# Ranking antibody Fv variants against the cysteine protease Prp

The target was the ribosomal processing cysteine protease Prp from Eubacteriales: MIKVTIYKKANSDTMGFYVSGHAGYADSGSDIVCSAVSALAITVVNSVERFCEEAFHVDSNQKNGDMKFLFDEQPGHDALLIMGVFETGITDISESYSDFVCITFKEV

The starting Fv, numbered sequentially along each chain, was: VH: EVQLVQSGAEVKKPGASVKVSCKASGYTFDYYYMHWVRQAPGQGLEWIGGIKLVTGHPYYRRKFQGRVTMTADTSTSTVYMELSSLRSEDTAVYYCARQPIGPFLRPEYEFYWGQGTLVTVSS VL: DVQVTQSPSSLSASVGDRVTITCRSSQSLSSSDYNNYLSWYLHKPGKAPQLLIYDVSNRASGVPDRFSGSGSGTDFTLTISSLQPEDFATYYCLQEGKRQLTFGQGTKVEIK

Structure prediction before any mutation:
Amino acid sequence: MIKVTIYKKANSDTMGFYVSGHAGYADSGSDIVCSAVSALAITVVNSVERFCEEAFHVDSNQKNGDMKFLFDEQPGHDALLIMGVFETGITDISESYSDFVCITFKEV
Amino acid sequence: EVQLVQSGAEVKKPGASVKVSCKASGYTFDYYYMHWVRQAPGQGLEWIGGIKLVTGHPYYRRKFQGRVTMTADTSTSTVYMELSSLRSEDTAVYYCARQPIGPFLRPEYEFYWGQGTLVTVSS
Amino acid sequence: DVQVTQSPSSLSASVGDRVTITCRSSQSLSSSDYNNYLSWYLHKPGKAPQLLIYDVSNRASGVPDRFSGSGSGTDFTLTISSLQPEDFATYYCLQEGKRQLTFGQGTKVEIK
Repeated sequence: MIKVTIYKKANSDTMGFYVSGHAGYADSGSDIVCSAVSALAITVVNSVERFCEEAFHVDSNQKNGDMKFLFDEQPGHDALLIMGVFETGITDISESYSDFVCITFKEV
Repeated sequence: EVQLVQSGAEVKKPGASVKVSCKASGYTFDYYYMHWVRQAPGQGLEWIGGIKLVTGHPYYRRKFQGRVTMTADTSTSTVYMELSSLRSEDTAVYYCARQPIGPFLRPEYEFYWGQGTLVTVSS
Repeated sequence: DVQVTQSPSSLSASVGDRVTITCRSSQSLSSSDYNNYLSWYLHKPGKAPQLLIYDVSNRASGVPDRFSGSGSGTDFTLTISSLQPEDFATYYCLQEGKRQLTFGQGTKVEIK
């Protein structure tokens, strides 16, 4: 089971996410659920770095593939839009593969 | 094939300015940072600053703040570094270097370097 | 600003010697900060710097396996297990921080 925590402020702004675990959909190298979640998370982090100036922190474990992303300051419009892309993508994956991906929200 | 081709050597007097160019080819130009690094005679490598090519946003080492300007022309895939108020200690070989943006999908982390441009500042 | 100190500043060695160069950062490098990597470069006069090791311990493509990197926290090491004639050069560690780069002062490896 892949666990996705989405960090939200009281005003609903998305401040980051934490992705951990394994889907268990297929063997390593053939798990399209793990691949989809990883591609989405990586693309979002790289897009924030590419298009935005807000400071952020990434904690990743290359051995198990866990990744935590958090803004260090209030994200502006473009950064929040990119986070909206993450939420859209992860929600769609979770709805299509509900036995393999679980989403929770945490206020920060 | 990735290539970074820099403009030719320059000789300048103290107080003048120099503008060095770095023309990129063989890759998606605005997908990267471009950095400038110099080496003075008998000295080590020194980072001057960089520019995020997709936004044009520069980042300068504090030592050079106020004397350096970095710009890019996306239509020609060329990055420029201008250093003003030149002093004899600015005599160095100046390199451009490309850095990937973001931490992931980089199986080999790599700066790609230009050939260097000698700038000589003499009275 | 991050400070990076290499040791030694220079060394003399013979072909076949094991060479060890150390690099110490004033700021601890964490696997959690993606813009805080350490790499090693080789630089010869008249040539652009050549990447040897990226992200502490990974050899760049085409780099012979006699080059290895190790370390964690603030302390990092480049090792050349058996020095070859083409290895006489100046070596730099590079710390990549958030939108800034810091080179060590360099280590010149000379033939004895």

All structures and effects on binding described here were predicted computationally, and none was measured.

## Round 1: VH Y59->R and VL R99->T

In the starting design, the first reference, VH Y59 hydrogen-bonded to target E53, and VL R99 formed salt bridges with target E49 and E53. What VH Y59->R and VL R99->T did together was reduce predicted binding. Neither new side chain could be placed reliably. Losing the salt bridges was a plausible cause, though the two substitutions could not be separated.

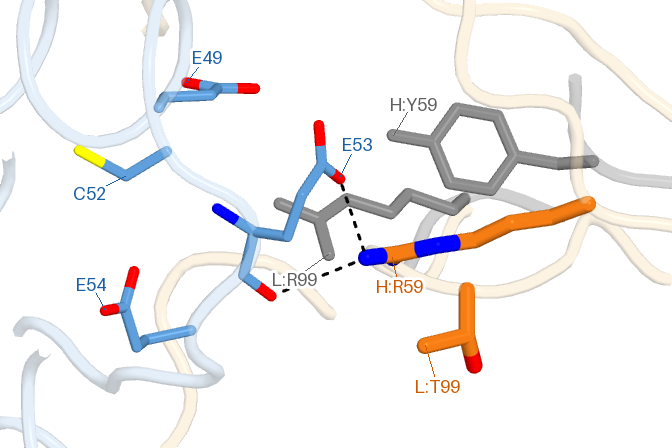
VL R99->T and VH Y59->R near target E49, C52, E53 and E54, with old side chains gray, new ones orange and target residues blue. The close-ups each come from a single predicted structure, whose polar contacts are dashed; only those that persist from model to model count as bonds in the text.

## Round 2: VL R99->Y

VL R99->Y replaced only the arginine that bridged target E49 and E53. Its predicted effect on binding was detrimental, and the reference stayed. The tyrosine's position was uncertain, but the result suggested that this acidic patch favored a positively charged partner.

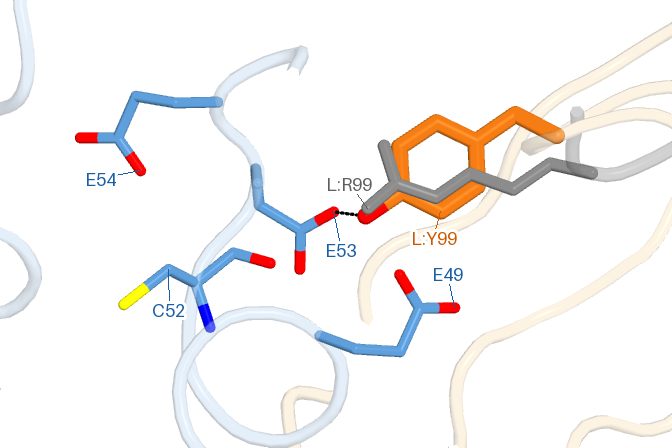
VL R99->Y near target E49, C52, E53 and E54.

## Round 3: VH P103->H and VL K98->Q

VH P103->H and VL K98->Q changed two peripheral residues: the proline grazed target N46, and the lysine target A55 and F56. This entry was computed to be neutral for binding and was not kept. VH H103 found no lasting partner. VL Q98 lay against target F56 and hydrogen-bonded to the backbone there and at E54, but the added contacts brought no net benefit.

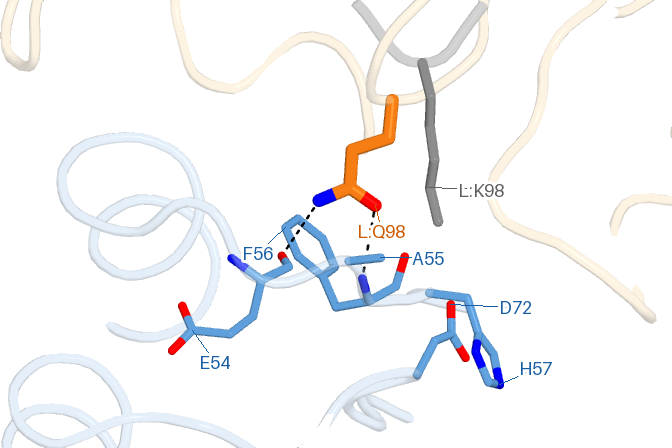
VL K98->Q near target E54, A55, F56, H57 and D72.

## Round 4: VH M34->I and VH H57->K

VH M34->I altered a residue with no stable target contact, and VH H57->K one that rested on target E53. The pair did essentially nothing to predicted binding and was set aside. VH I34 stayed out of contact, while VH K57 rested on target E53 without forming a salt bridge, so the extra charge apparently went unused.

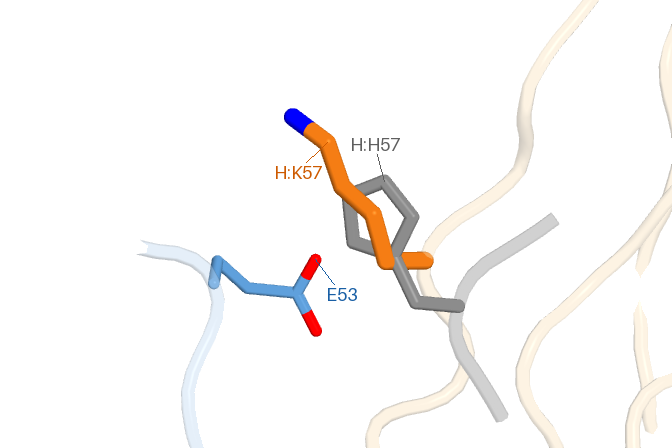
VH H57->K beside target E53.

## Round 5: VH I101->T and VL Y34->T

VH I101->T shortened a side chain lying against target E49 and R50, and VL Y34->T removed a ring from target V58. The modelled effect on binding was neutral, leaving the reference unchanged. VH T101 lost steady contact, and VL T34 only brushed target V58 and D59. Neither original contact seemed essential in this background.

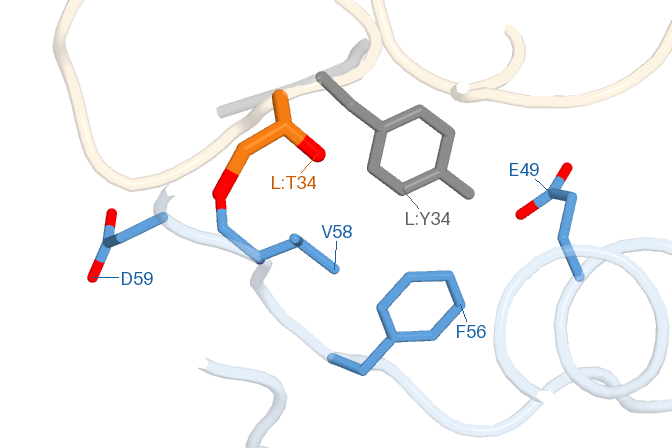
VL Y34->T near target E49, F56, V58 and D59.

## Round 6: VH Y31->D and VH H57->R

VH Y31->D and VH H57->R replaced rings that leaned on target R50 and E53, respectively. The entry came out neutral for predicted binding and was not adopted. VH D31 formed a salt bridge with target R50, and VH R57 another with target E53. The cost of stripping water from these charges may have offset their attraction.

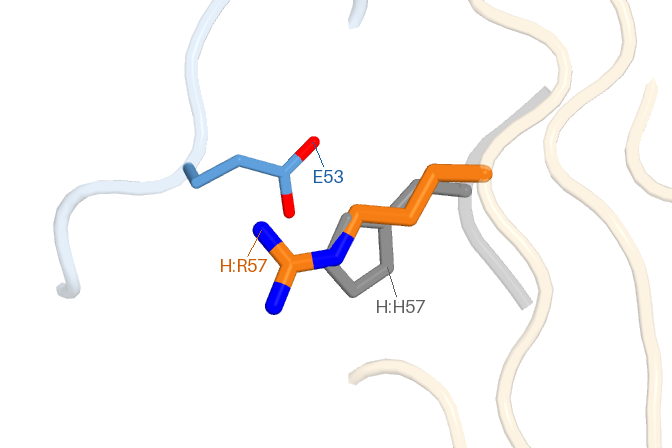
VH H57->R beside target E53.

## Round 7: VH Y31->D and VL D33->T

VH Y31->D, again replacing the ring on target R50, was paired with VL D33->T, whose aspartate skimmed target H57 and V58. What this variant did to predicted binding was improve it, and it became the reference.

VH D31 formed its salt bridge with target R50, while VL T33 just reached target Q62. VH T55 gained contacts with target F51 and E53, whereas VH D30 lost its bridge to R50, and VH V54 and L105 lost some packing. Since VH Y31->D had also been part of a neutral pair, neither substitution could be credited alone.

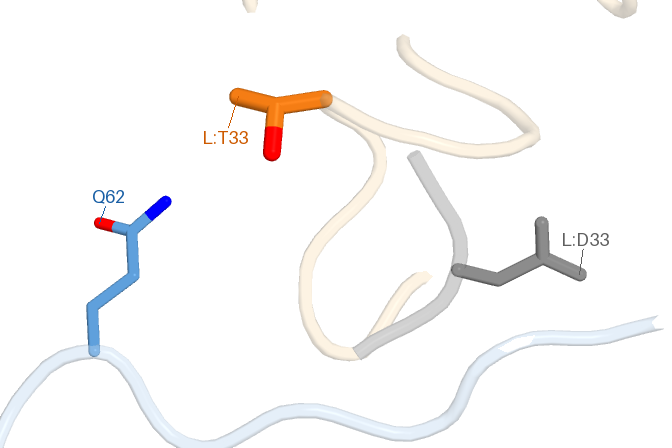
VL D33->T near target Q62, with the old binder superimposed on the new pose.

## Round 8: VL Y34->F

VL Y34->F removed the hydroxyl from a ring that now sat against target I42, V45, V58 and M67. Its computed effect on binding was neutral, so tyrosine stayed. The phenylalanine settled against target E49 and F56 instead, suggesting that an aromatic ring had more than one acceptable resting place here.

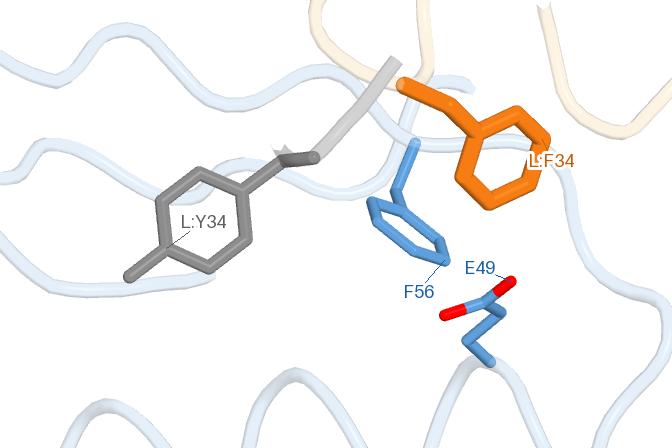
VL Y34->F near target E49 and F56, with the old binder superimposed on the new pose.

## Round 9: VL K98->N

VL K98->N replaced a lysine that, in this reference, lay against target E49. This entry was favorable for predicted binding and became the reference. VL N98 made only glancing contact with target A55, F56 and D72, but its neighbor VL R99 gained a salt bridge with target E49, while some backbone hydrogen bonds disappeared. A shorter, uncharged residue may have left the glutamate free for the arginine.

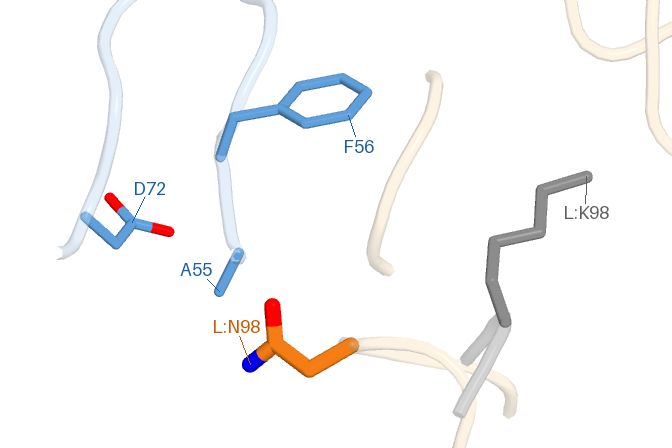
VL K98->N near target A55, F56 and D72, with the old binder superimposed on the new pose.

## Round 10: VH Y59->R and VH I101->T

VH Y59->R replaced a hydrogen-bond donor to target E53, and VH I101->T a side chain resting on target E49 and R50. Relative to the reference, the pair reduced predicted binding and was dropped. Neither new residue held a contact, and VH F104 lost its packing against target V58 and its backbone hydrogen bond to N46. Because VH I101->T had been tolerated in another pair, suspicion fell on VH Y59->R, although it was not tested alone.

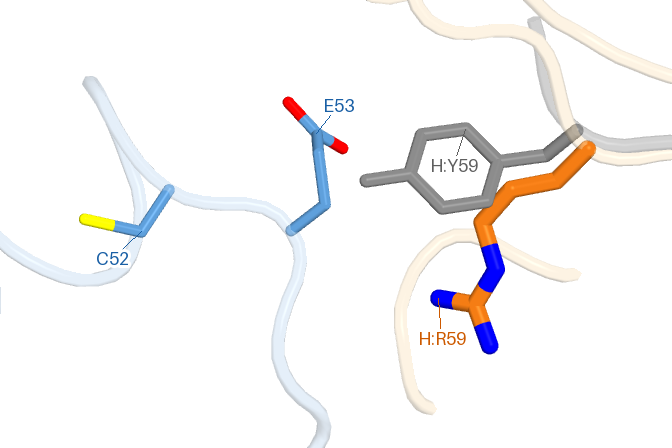
VH Y59->R near target C52 and E53.

## Round 11: VH K52->A

VH K52->A truncated a lysine that formed a salt bridge with target E53 and hydrogen-bonded to the target backbone at E49 and C52. The predicted effect on binding was strongly detrimental, and lysine was retained. Alanine made no stable contact, and VH T55 and Y59 also lost their hydrogen bonds to target E53. The lysine probably both capped the carbonyls at the end of the target helix and organized the surrounding contacts.

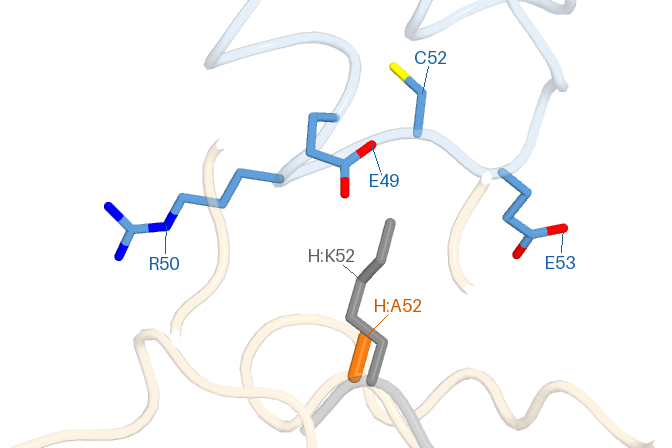
VH K52->A near target E49, R50, C52 and E53.

## Round 12: VL S32->G and VL N98->R

VL S32->G changed a residue at the edge of target V58 and D59, and VL N98->R one that lightly touched target A55, F56 and D72. The entry was modelled as unfavorable for binding and was discarded.

VL G32 remained peripheral. VL R98 formed a salt bridge with target E49 and hydrogen bonds to the target backbone at C52 and E54, while VL R99 lost its own bonds to E49 and C52. The arginines apparently competed for one site, though glycine's flexibility could also have contributed.

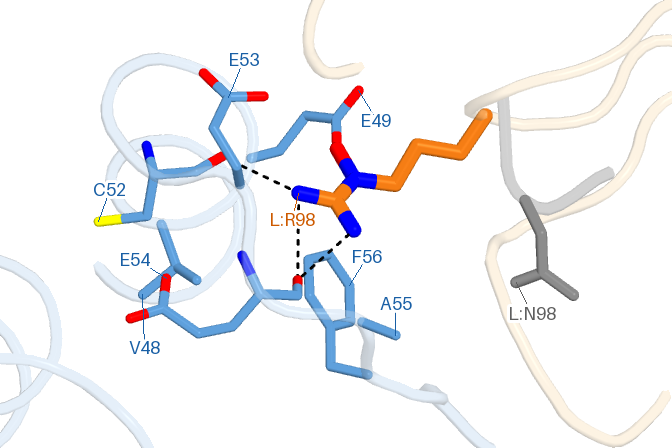
VL N98->R near target E49, C52, E54 and F56, with the old binder superimposed on the new pose.

## Round 13: VH D30->T and VL Y34->F

VH D30->T replaced an aspartate that now only grazed target R50, and VL Y34->F a tyrosine resting on target V58. What the variant did to computed binding was essentially nothing, and the reference stood. VH T30 stayed marginal, and VL F34 again moved onto target E49 and F56. Neither the aspartate's charge nor the tyrosine's hydroxyl seemed to matter much.

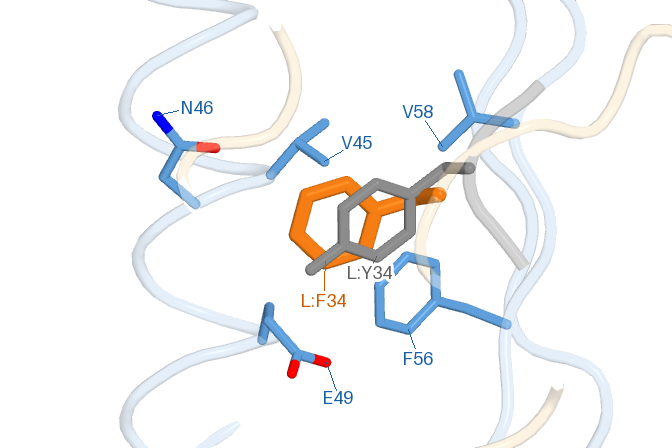
VL Y34->F near target V45, N46, E49, F56 and V58.

## Round 14: VH G102->P and VL N35->D

VH G102->P changed a glycine without a steady partner, and VL N35->D an asparagine that lay against target F56 and hydrogen-bonded to its backbone. The predicted effect on binding was favorable, and both substitutions entered the reference.

VH P102 brushed target E49, and VL D35 rested on target H57. VH F104 added contact with target S60, and VL Y34 with target V45. Proline may have stiffened CDR-H3, or aspartate may have suited the histidine, but their contributions were not separated.

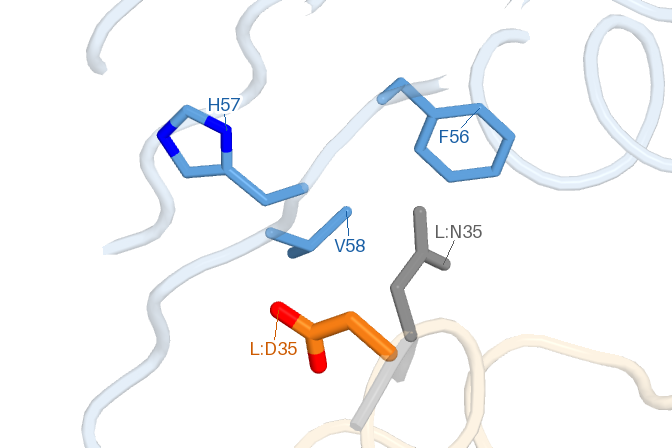
VL N35->D near target F56, H57 and V58.

## Round 15: VH L105->I and VL Y34->R

VH L105->I altered a faint contact with target I42. VL Y34->R replaced a ring that covered target V45, E49 and F56 and hydrogen-bonded to target N46. This entry was unfavorable for predicted binding and was not kept.

VH I105 remained marginal. VL R34 gained a salt bridge with target E49 but gave up V45 and N46. Since threonine and phenylalanine had been tolerated earlier, a charge beside this partly nonpolar surface was a likelier cause than the loss of tyrosine, though VH L105->I may have contributed.

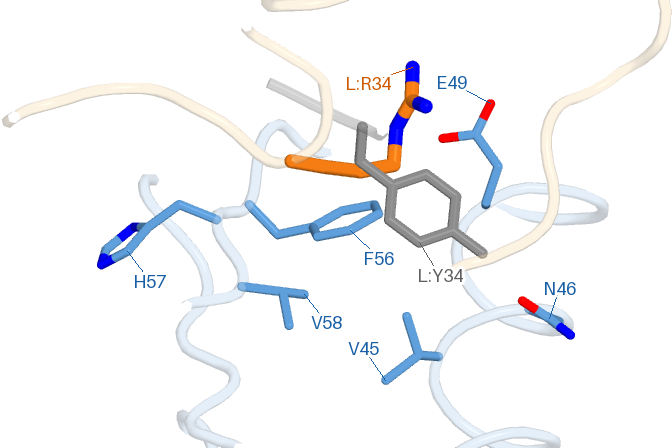
VL Y34->R near target V45, N46, E49 and F56.

## Round 16: VL R99->Y

VL R99->Y was applied to the current reference, where the arginine formed a salt bridge with target E49 and hydrogen-bonded to the target backbone at C52, E53 and E54. The variant sharply reduced predicted binding, so arginine stayed. Tyrosine occupied the site and kept the bonds to target C52 and E54, but lost the salt bridge and the bond to E53. Filling the space apparently could not replace the charge.

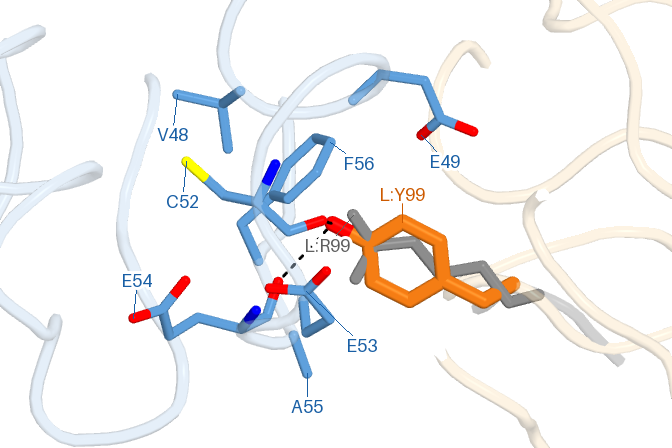
VL R99->Y near target E49, C52, E53 and E54.

## Round 17: VH Y33->F

VH Y33->F removed the hydroxyl that hydrogen-bonded to target E49. The computed effect on binding was detrimental, and the substitution was dropped. VH F33 scarcely reached the glutamate, and the binder shifted. VH Y32 and K52 gained contacts with target E49, but VH D31 and I101 lost theirs with R50, and VH F104 with I42. The hydroxyl probably helped hold the interface in register.

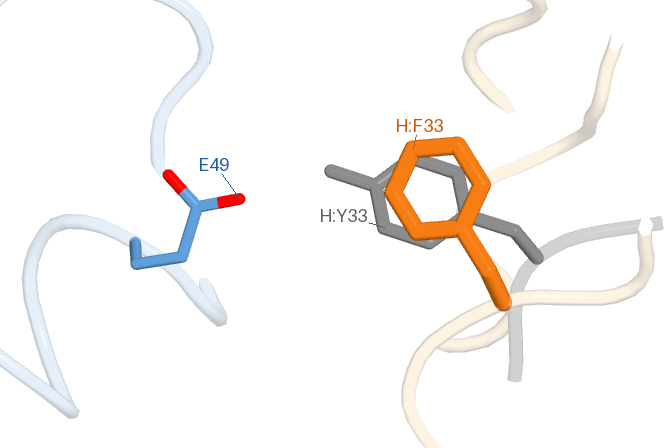
VH Y33->F beside target E49.

## The highest-ranked design

The round 14 variant ranked best, with a confidently modelled interface and far better predicted binding than the start. It carried VH Y31->D and G102->P, together with VL D33->T, N35->D and K98->N.

Its sequence was: VH: EVQLVQSGAEVKKPGASVKVSCKASGYTFDDYYMHWVRQAPGQGLEWIGGIKLVTGHPYYRRKFQGRVTMTADTSTSTVYMELSSLRSEDTAVYYCARQPIPPFLRPEYEFYWGQGTLVTVSS VL: DVQVTQSPSSLSASVGDRVTITCRSSQSLSSSTYDNYLSWYLHKPGKAPQLLIYDVSNRASGVPDRFSGSGSGTDFTLTISSLQPEDFATYYCLQEGNRQLTFGQGTKVEIK

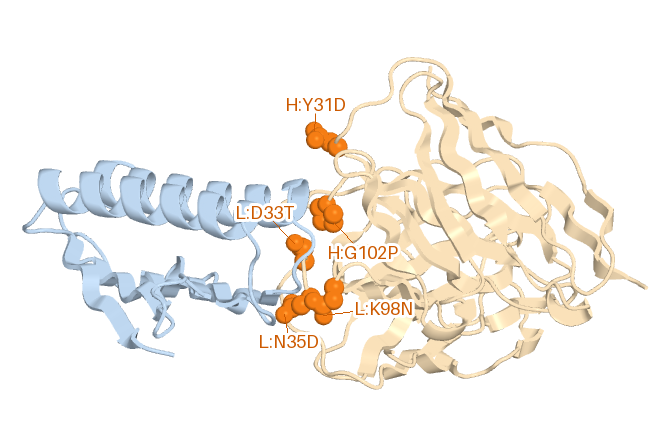
The whole final complex, with the target pale blue, the binder pale orange and side chains that differ from the start as orange spheres.

## What the predictions favored against Prp

The clearest preferences centered on target E49 and E53, where a helix ran into a loop. The predictions favored long, positively charged side chains at VH K52 and VL R99, able to reach both carboxylates and backbone carbonyls, and a tyrosine hydroxyl at VH Y33. Single substitutions supported each of these, while support for VH Y59 came only from pairs.

In the best model, VH D31 paired with target R50, VH F104 covered target I42, V58, S60 and M67, and VL Y34 lay against target V45 and F56. That arrangement suggested an acid opposite the arginine and uncharged rings over the nonpolar surface, although VH F104 was never varied and VL position 34 was fairly tolerant. A short, neutral residue was favored at VL 98. VH D31 with VL T33, and VH P102 with VL D35, were supported only as pairs.

The predictions argued against removing the charges at VH 52 and VL 99 or the hydroxyl at VH 33 and, more tentatively, against arginine at VH 59, VL 34 or VL 98. They favored preserving the existing partners of the target's glutamates over crowding more positive charge around them.